Edits to an antibody Fv against a GntR repressor

The target is the probable D-xylose utilization operon transcriptional repressor (gntR) of Paenarthrobacter nicotinovorans.

Target sequence: MDATSKRLTRTTVASQVRDFIVMEIAQGRLPLGAPVREMEIAAQLGTSQTPVREAFRELAALGLLESRIHVGTRVRQLAEKDLVEAVPIRSALEGIAGRLAANNYHKHAEEVRGSFEAMKEVAEGGDRRVFAAASTTFHRSVVRAAENASLLRAWNALGIEVMTILAMASSDIPLDDAAESHRPIVDALEAGDPELAEHALTHHVAAYLPATAHSNGGVDAAVQAS

Starting Fv, numbered sequentially along each chain: VH: EVQLVESGGGLVQPGGSLKLSCAASGFTFSGYAMNWVRQAPGKGLEWVARIRSKANSYATYYADSVKDRFTISRDDSKNTAYLQMNNLKTEDTAVYYCARVPYKYLSHFDYWGQGTLVTVSS VL: QTVVTQEPSLTVSPGGTVTLTCGSSTGAVTDSYYPNWVQQKPGQAPRGLIGDTYNKHSGTPARFSGSLLGGKAALTLSGVQPEDEAEYYCLLYYGGAWVFGGGTKLTVL

A model of the two together, with the target as the first chain:
């Protein structure tokens, strides 16, 4: 069976539809909780319903859309609330991770430095979804370097890739600049400086608050980091 | 309602300096990245420099052709962006436009000024 | 080194359909290049038409649409009007810098 090979070898209309919907959600043009209709998206993008349906399924798996039998598909309301509530928690967890990882960095240097360099390479390719995955891999490598299984489990539960997608889509930061913004984290870890690493991660993660959270009045110091 | 008005252009000899201003009105200036774009006579558009919003620490970016000679800056209290141009060369002769980009993404050079002419000639 | 390529000129009859393209020397153009389209009529300042690949500026006529097509950004005019005769620039983002294409002169005959 060669379905995986077909998917990996070409960009699909479905992936373009998916990226469009993510951007509309992140920019607030498609409100959280709003219904999302296959025919309207297909008409707007000049495509058939088949790739739109596939994009909806992918976005539901990512937690951005929800479908209810006999009700239809809508932007997940709970996903926004989880993101707004999760940023301070993620910031605290990754701050702790940075402090701990600074003492263990020599054992994890290849993974952490390698994921940072991979993120910079992906940024040159220009795909924000691919960048979000690379950024998530970098942050996971730092959390692994903390050598605290309970911390890693808590971190994994926060839906980090979704959060990163929304943060990248809601910022005017270019991908090269977004990648470079991780350098202070790497520098602090290489210096073995726990307080600097904690500070770098705490402030960096705070920048993931989506633009739609600003309209709800829940903005904190996180909006100032970039 | 949105307006961008460039000023400060003029005739200058090679090696000279000029400072351009872009006065903005009709929007919350501090939330937008501001750009300078130039057009040499009879030629196409060339991006020159960008300065980001306060939320992005006023980060600056330059085209290679002007790096180290030009400095972009802004004063949010005056709703004004600036372009300090030093060591001017004849190839810097152009109409200089300012343009804004919306806060949330690099999506639109949506509003442009009318431009100010800089002529570098002996 | 980085070059953004556009057709130097195109001609279309009033009411016709034309597609302008915008390619990058670095490879296929994606949304992450933030493709923008700018119109400039003779003797006038440029104005933004489309940004972020698809998104129309306020006041952009409905006959303009943006897309990605065959690894390039594309601007399609359906039902071209005489007043659409202008120069059209695309512009792409490359990690800190914007790069304009050479422009396409659209003639409406």

All structures and binding outcomes described here are computed predictions, and none has been measured.

Round 1 changes VH lysine 104 to tyrosine, VH leucine 106 to threonine and VL tyrosine 93 to valine. With these edits, engagement with the target is predicted to remain as poor as before. Neither design can be placed on the target reliably, so there are no contacts to interpret. The starting design remains the current lead.

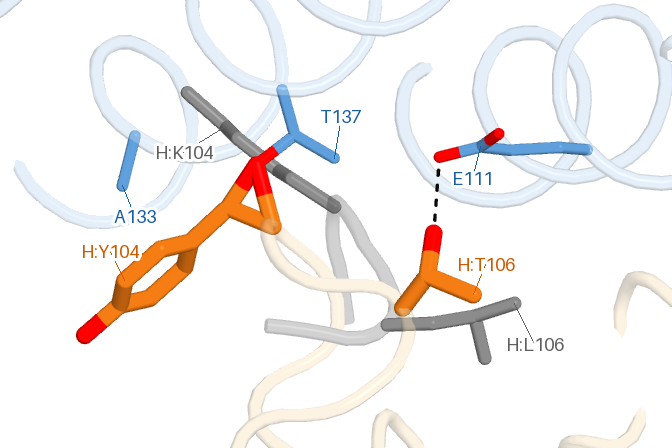
VH lysine 104 to tyrosine and leucine 106 to threonine near target Glu111, Ala133 and Thr137, with old side chains gray, new ones orange and target residues blue. Here and below, any dashes link polar atoms that lie close in one sampled model; some don't hold up in repeat predictions, and the text doesn't count them.

Round 2 changes VH arginine 50, arginine 52 and asparagine 56 each to threonine, and predicted binding stays put. Removing two positive charges from CDR-H2 leaves the binder's position just as uncertain, and the edits are dropped.

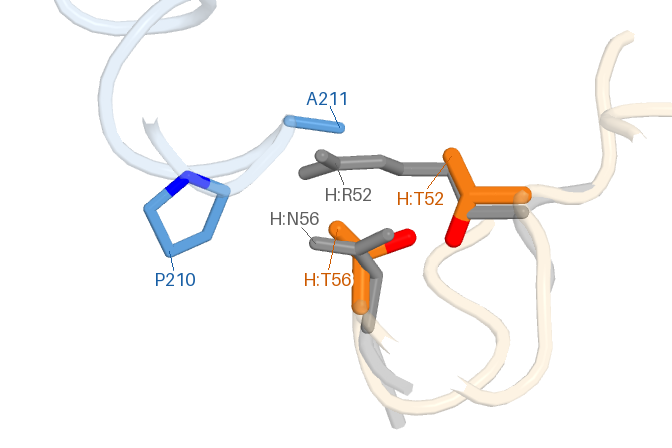
VH arginine 52 and asparagine 56 to threonine, with target Pro210 and Ala211.

Round 3 changes VH valine 101 to arginine, VL aspartate 52 to serine and VL asparagine 55 to aspartate. Predicted binding is far better than that of the current lead. The Fv now takes a defined position, with VH Arg101 of CDR-H3 against target Glu121. In CDR-L2, VL Ser52 makes no consistent contact and VL Asp55 only grazes target Met23. A long, positive side chain plausibly suits this acidic stretch of helix, although no edit can be credited alone. All three are carried forward.

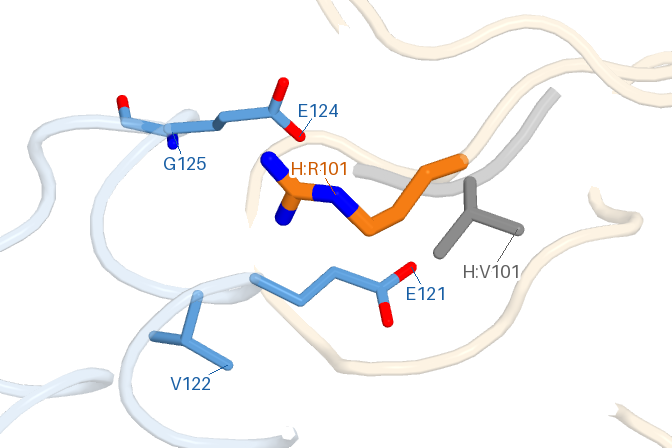
VH valine 101 to arginine, with target Glu121, Val122, Glu124 and Gly125.

Round 4 changes VH lysine 54 to threonine, alanine 59 to aspartate and arginine 101 to asparagine. Engagement is expected to be preserved. The two CDR-H2 positions have no lasting contact before or after. VH Asn101 gives up target Glu121, while VH Tyr103 and Tyr105 settle against target Gly125 and Val130, which may compensate. The arginine thus seems replaceable in this setting, but the current lead stands.

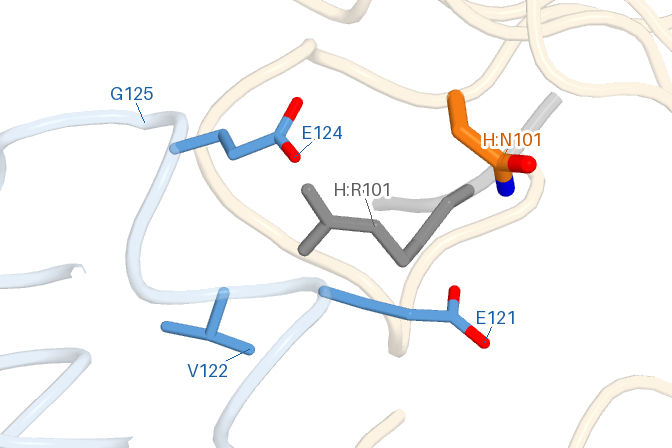
VH arginine 101 to asparagine, with target Glu121, Val122, Glu124 and Gly125.

Round 5 changes VH leucine 106 to phenylalanine, VL aspartate 31 to glutamate and VL lysine 56 to arginine, and predicted binding goes down. In CDR-H3, VH Phe106 meets target Ala118, Glu121 and Val122, as the leucine does. In CDR-L1, VL Glu31 keeps the salt bridges to target Arg140 and Arg144 but loses a hydrogen bond to target Thr137. VL Arg56 brushes target Gln44, and elsewhere VL Tyr93 loses its hydrogen bond to target Glu121. The lost bonds may contribute, but this round cannot separate the edits, and none is kept.

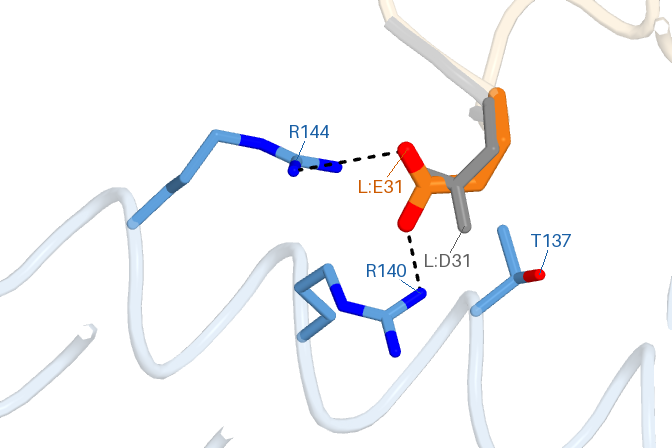
VL aspartate 31 to glutamate, with target Thr137, Arg140 and Arg144.

Round 6 changes VH tyrosine 105 to aspartate and VL aspartate 55 to asparagine. Modelled binding is on par with that of the current lead. VL Asn55 trades a faint contact with target Met23 for a hydrogen bond to target Arg29, and VH Asp105 just reaches target Val122 and Val130. A carboxylate offers these nonpolar residues little, and gains and losses elsewhere may cancel. The edits are set aside.

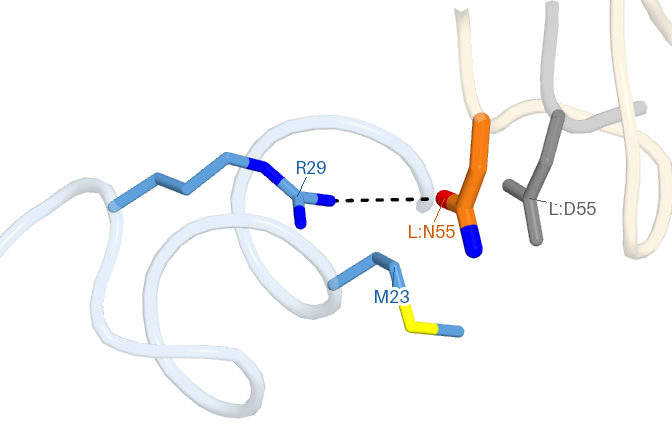
VL aspartate 55 to asparagine, with target Met23 and Arg29.

Round 7 changes only VH leucine 106 to phenylalanine. Engagement is predicted to be greatly impaired, and the leucine stays. Both side chains lie against target Ala118, Glu121 and Val122, and neighboring VH residues even gain contacts, so the contacts do not explain the drop. The rigid ring may fit this patch of helix less well than the smaller leucine.

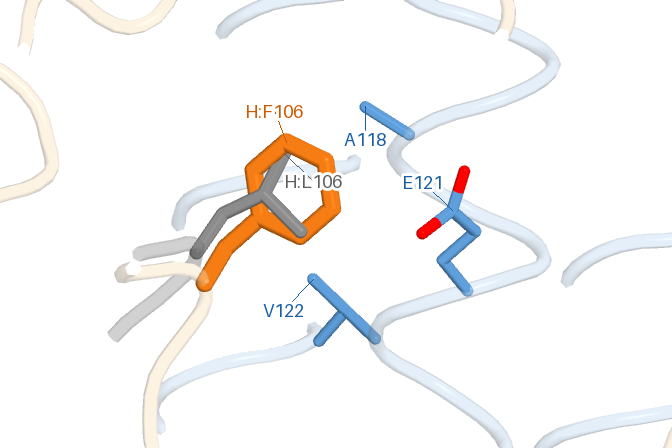
VH leucine 106 to phenylalanine, with target Ala118, Glu121 and Val122.

Round 8 changes VH leucine 106 to phenylalanine, VH serine 107 to leucine, VL serine 52 to histidine and VL aspartate 55 to asparagine. Predicted binding goes up. Neither serine has a regular partner, but VH Leu107 takes over target Ala118, Glu121 and Val122, and VL His52 rests on target Ala133 and Thr137, hydrogen bonding to the latter. VH Phe106 moves to target Gln27, Val130 and Ala133, and VL Asn55 again bonds to target Arg29. The ring may be acceptable here because it finds another, largely nonpolar site while a leucine still covers the first. All four edits are carried forward.

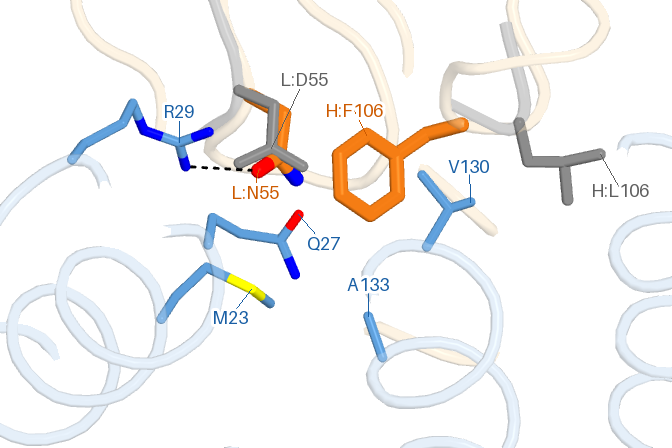
VH leucine 106 to phenylalanine and VL aspartate 55 to asparagine, with target Met23, Gln27, Arg29, Val130 and Ala133.

Round 9 changes VH alanine 55 to lysine and VL lysine 56 to arginine. Computed binding is about level with that of the current lead. VH Lys55 forms a new salt bridge to target Asp176, and VL Arg56 extends a light contact with target Gln44 to Phe20 and Leu45. VH Arg101, however, loses its salt bridge to target Glu121, perhaps offsetting the gain. Neither edit is kept.

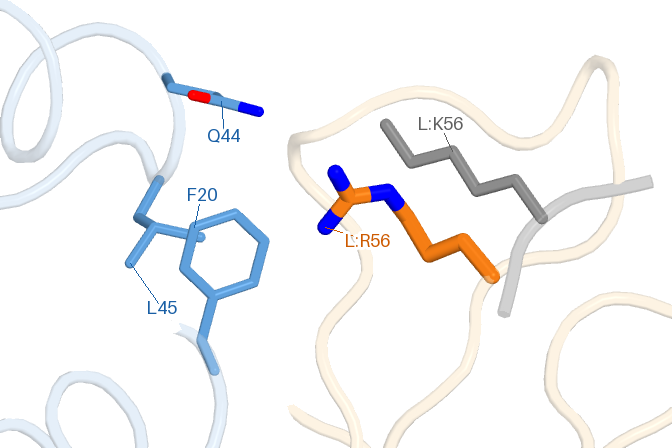
VL lysine 56 to arginine, with target Phe20, Gln44 and Leu45.

Round 10 changes VL histidine 52 to serine and lysine 56 to arginine. Engagement is expected to be preserved. VL Ser52 lets go of target Ala133 and Thr137, while VL Arg56 skims the same residues as in round 9. The histidine therefore appears dispensable, unless the arginine masks its loss. The current lead is retained.

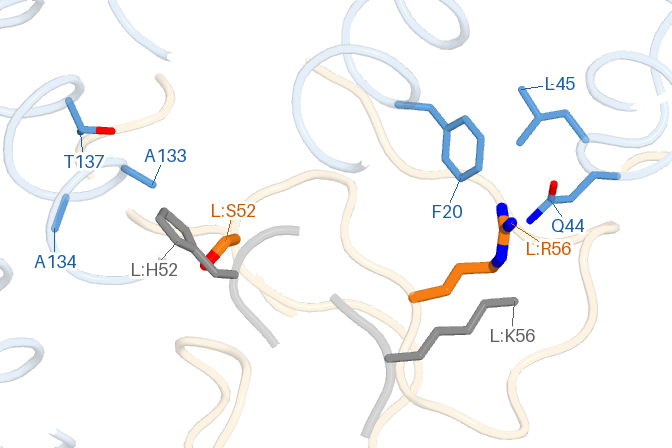
VL histidine 52 to serine and lysine 56 to arginine, with target Phe20, Gln44, Leu45, Ala133, Ala134 and Thr137.

Round 11 changes VH proline 102 to arginine, VL aspartate 31 to glutamate and VL lysine 56 to arginine, and predicted binding stays put. VH Arg102, like the proline, finds no stable partner, and VL position 56 still only grazes target Gln44. VL Glu31 loses the hydrogen bond to target Thr137 but keeps both salt bridges, which may be enough. The edits are dropped.

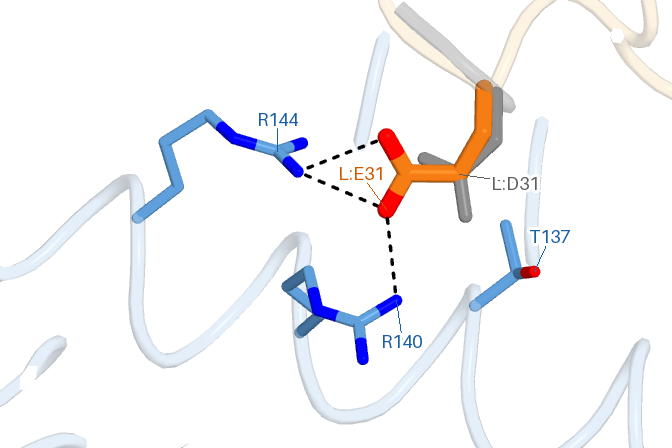
VL aspartate 31 to glutamate, with target Thr137, Arg140 and Arg144.

Round 12 changes VL aspartate 31 to glutamate alone. Predicted binding is on par with that of the current lead. Again the hydrogen bond to target Thr137 goes and the salt bridges to target Arg140 and Arg144 persist. Either acid seems to serve, which suggests that this edit is not the main cause of the decline in round 5. The aspartate stays.

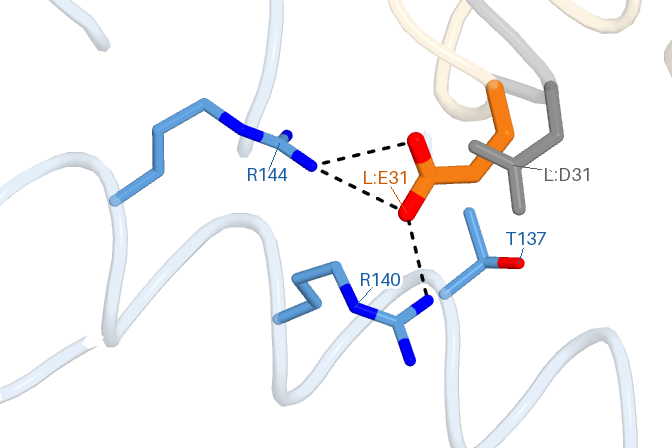
VL aspartate 31 to glutamate, with target Thr137, Arg140 and Arg144.

Round 13 changes VH serine 57 to aspartate and VL lysine 56 to arginine. Engagement is predicted to be slightly enhanced. VH position 57, in CDR-H2, has no persistent contact in either form. The broader VL Arg56 lightly touches target Phe20 and Leu45 as well as Gln44, but it does so in rounds 9 and 10 without a net benefit, so the contacts leave the small gain unexplained. Both edits are carried forward.

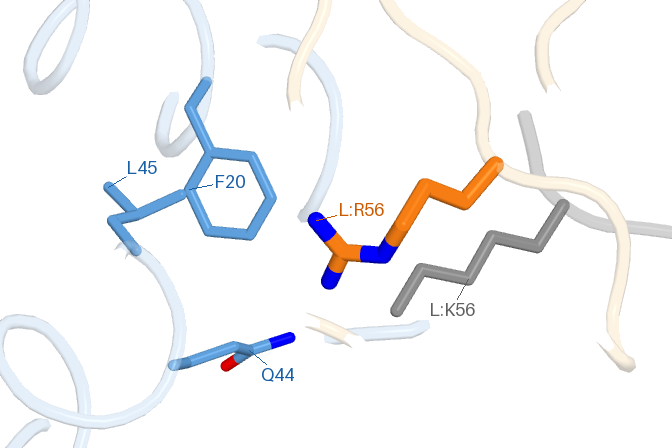
VL lysine 56 to arginine, with target Phe20, Gln44 and Leu45.

Round 14 changes VL tyrosine 34 to glutamine, and predicted binding goes down. This CDR-L1 tyrosine spans target Ala118, Ala134 and Thr137, whereas glutamine reaches only Ala118. VH Arg101 also loses its salt bridge to target Glu121. A broad ring probably covers these small helical residues better than a flexible amide can, and the tyrosine is retained.

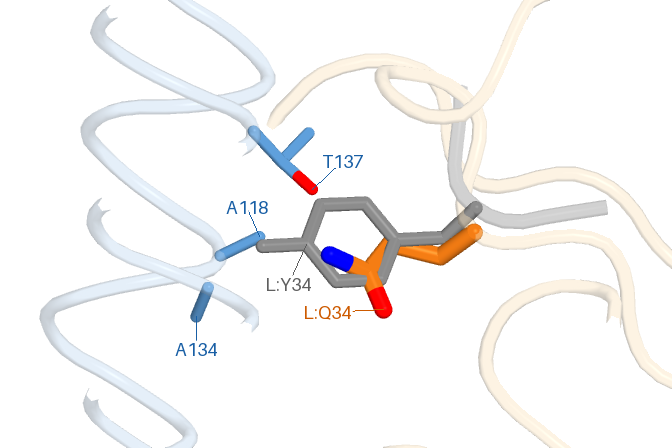
VL tyrosine 34 to glutamine, with target Ala118, Ala134 and Thr137.

The best design overall comes from round 13. It differs from the start by VH Asp57, Arg101, Phe106 and Leu107 and by VL His52 and Arg56. Its predicted binding is far better than the start's, and its interface is modelled with moderate confidence.

Final sequence: VH: EVQLVESGGGLVQPGGSLKLSCAASGFTFSGYAMNWVRQAPGKGLEWVARIRSKANDYATYYADSVKDRFTISRDDSKNTAYLQMNNLKTEDTAVYYCARRPYKYFLHFDYWGQGTLVTVSS VL: QTVVTQEPSLTVSPGGTVTLTCGSSTGAVTDSYYPNWVQQKPGQAPRGLIGHTYNRHSGTPARFSGSLLGGKAALTLSGVQPEDEAEYYCLLYYGGAWVFGGGTKLTVL

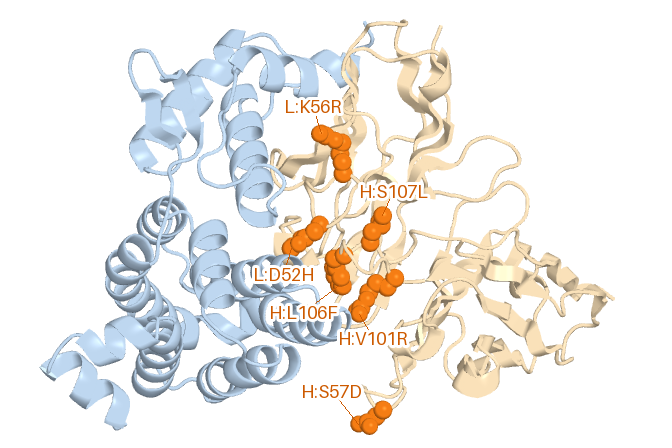
The whole final complex, with the target pale blue, the binder pale orange and side chains that differ from the start as orange spheres.

The predictions favor a binder that matches two oppositely charged helical patches and covers the small residues between them. Target Glu121 and Glu124 are met by positive or hydrogen-bonding side chains at VH Arg50, Arg52, Ser53 and Arg101 and VL Tyr93, although VH Arg101 can be replaced alongside other edits. Target Arg140 and Arg144 pair with either acid at VL position 31, flanked by hydrogen bonds from VL Thr30 and Ser32. At the edge, VL Asn55 bonds to target Arg29.

Between the patches, the predictions favor the aromatic VL Tyr34 over glutamine, while VL position 52 appears more tolerant. They also favor a hydrophobic CDR-H3 with leucine at VH position 106 or 107, though the contacts of Leu107 in round 8 are not evident in the final model. VH Phe106, which ends up against target Val130, is favored only together with the other round 8 edits and is best avoided on its own.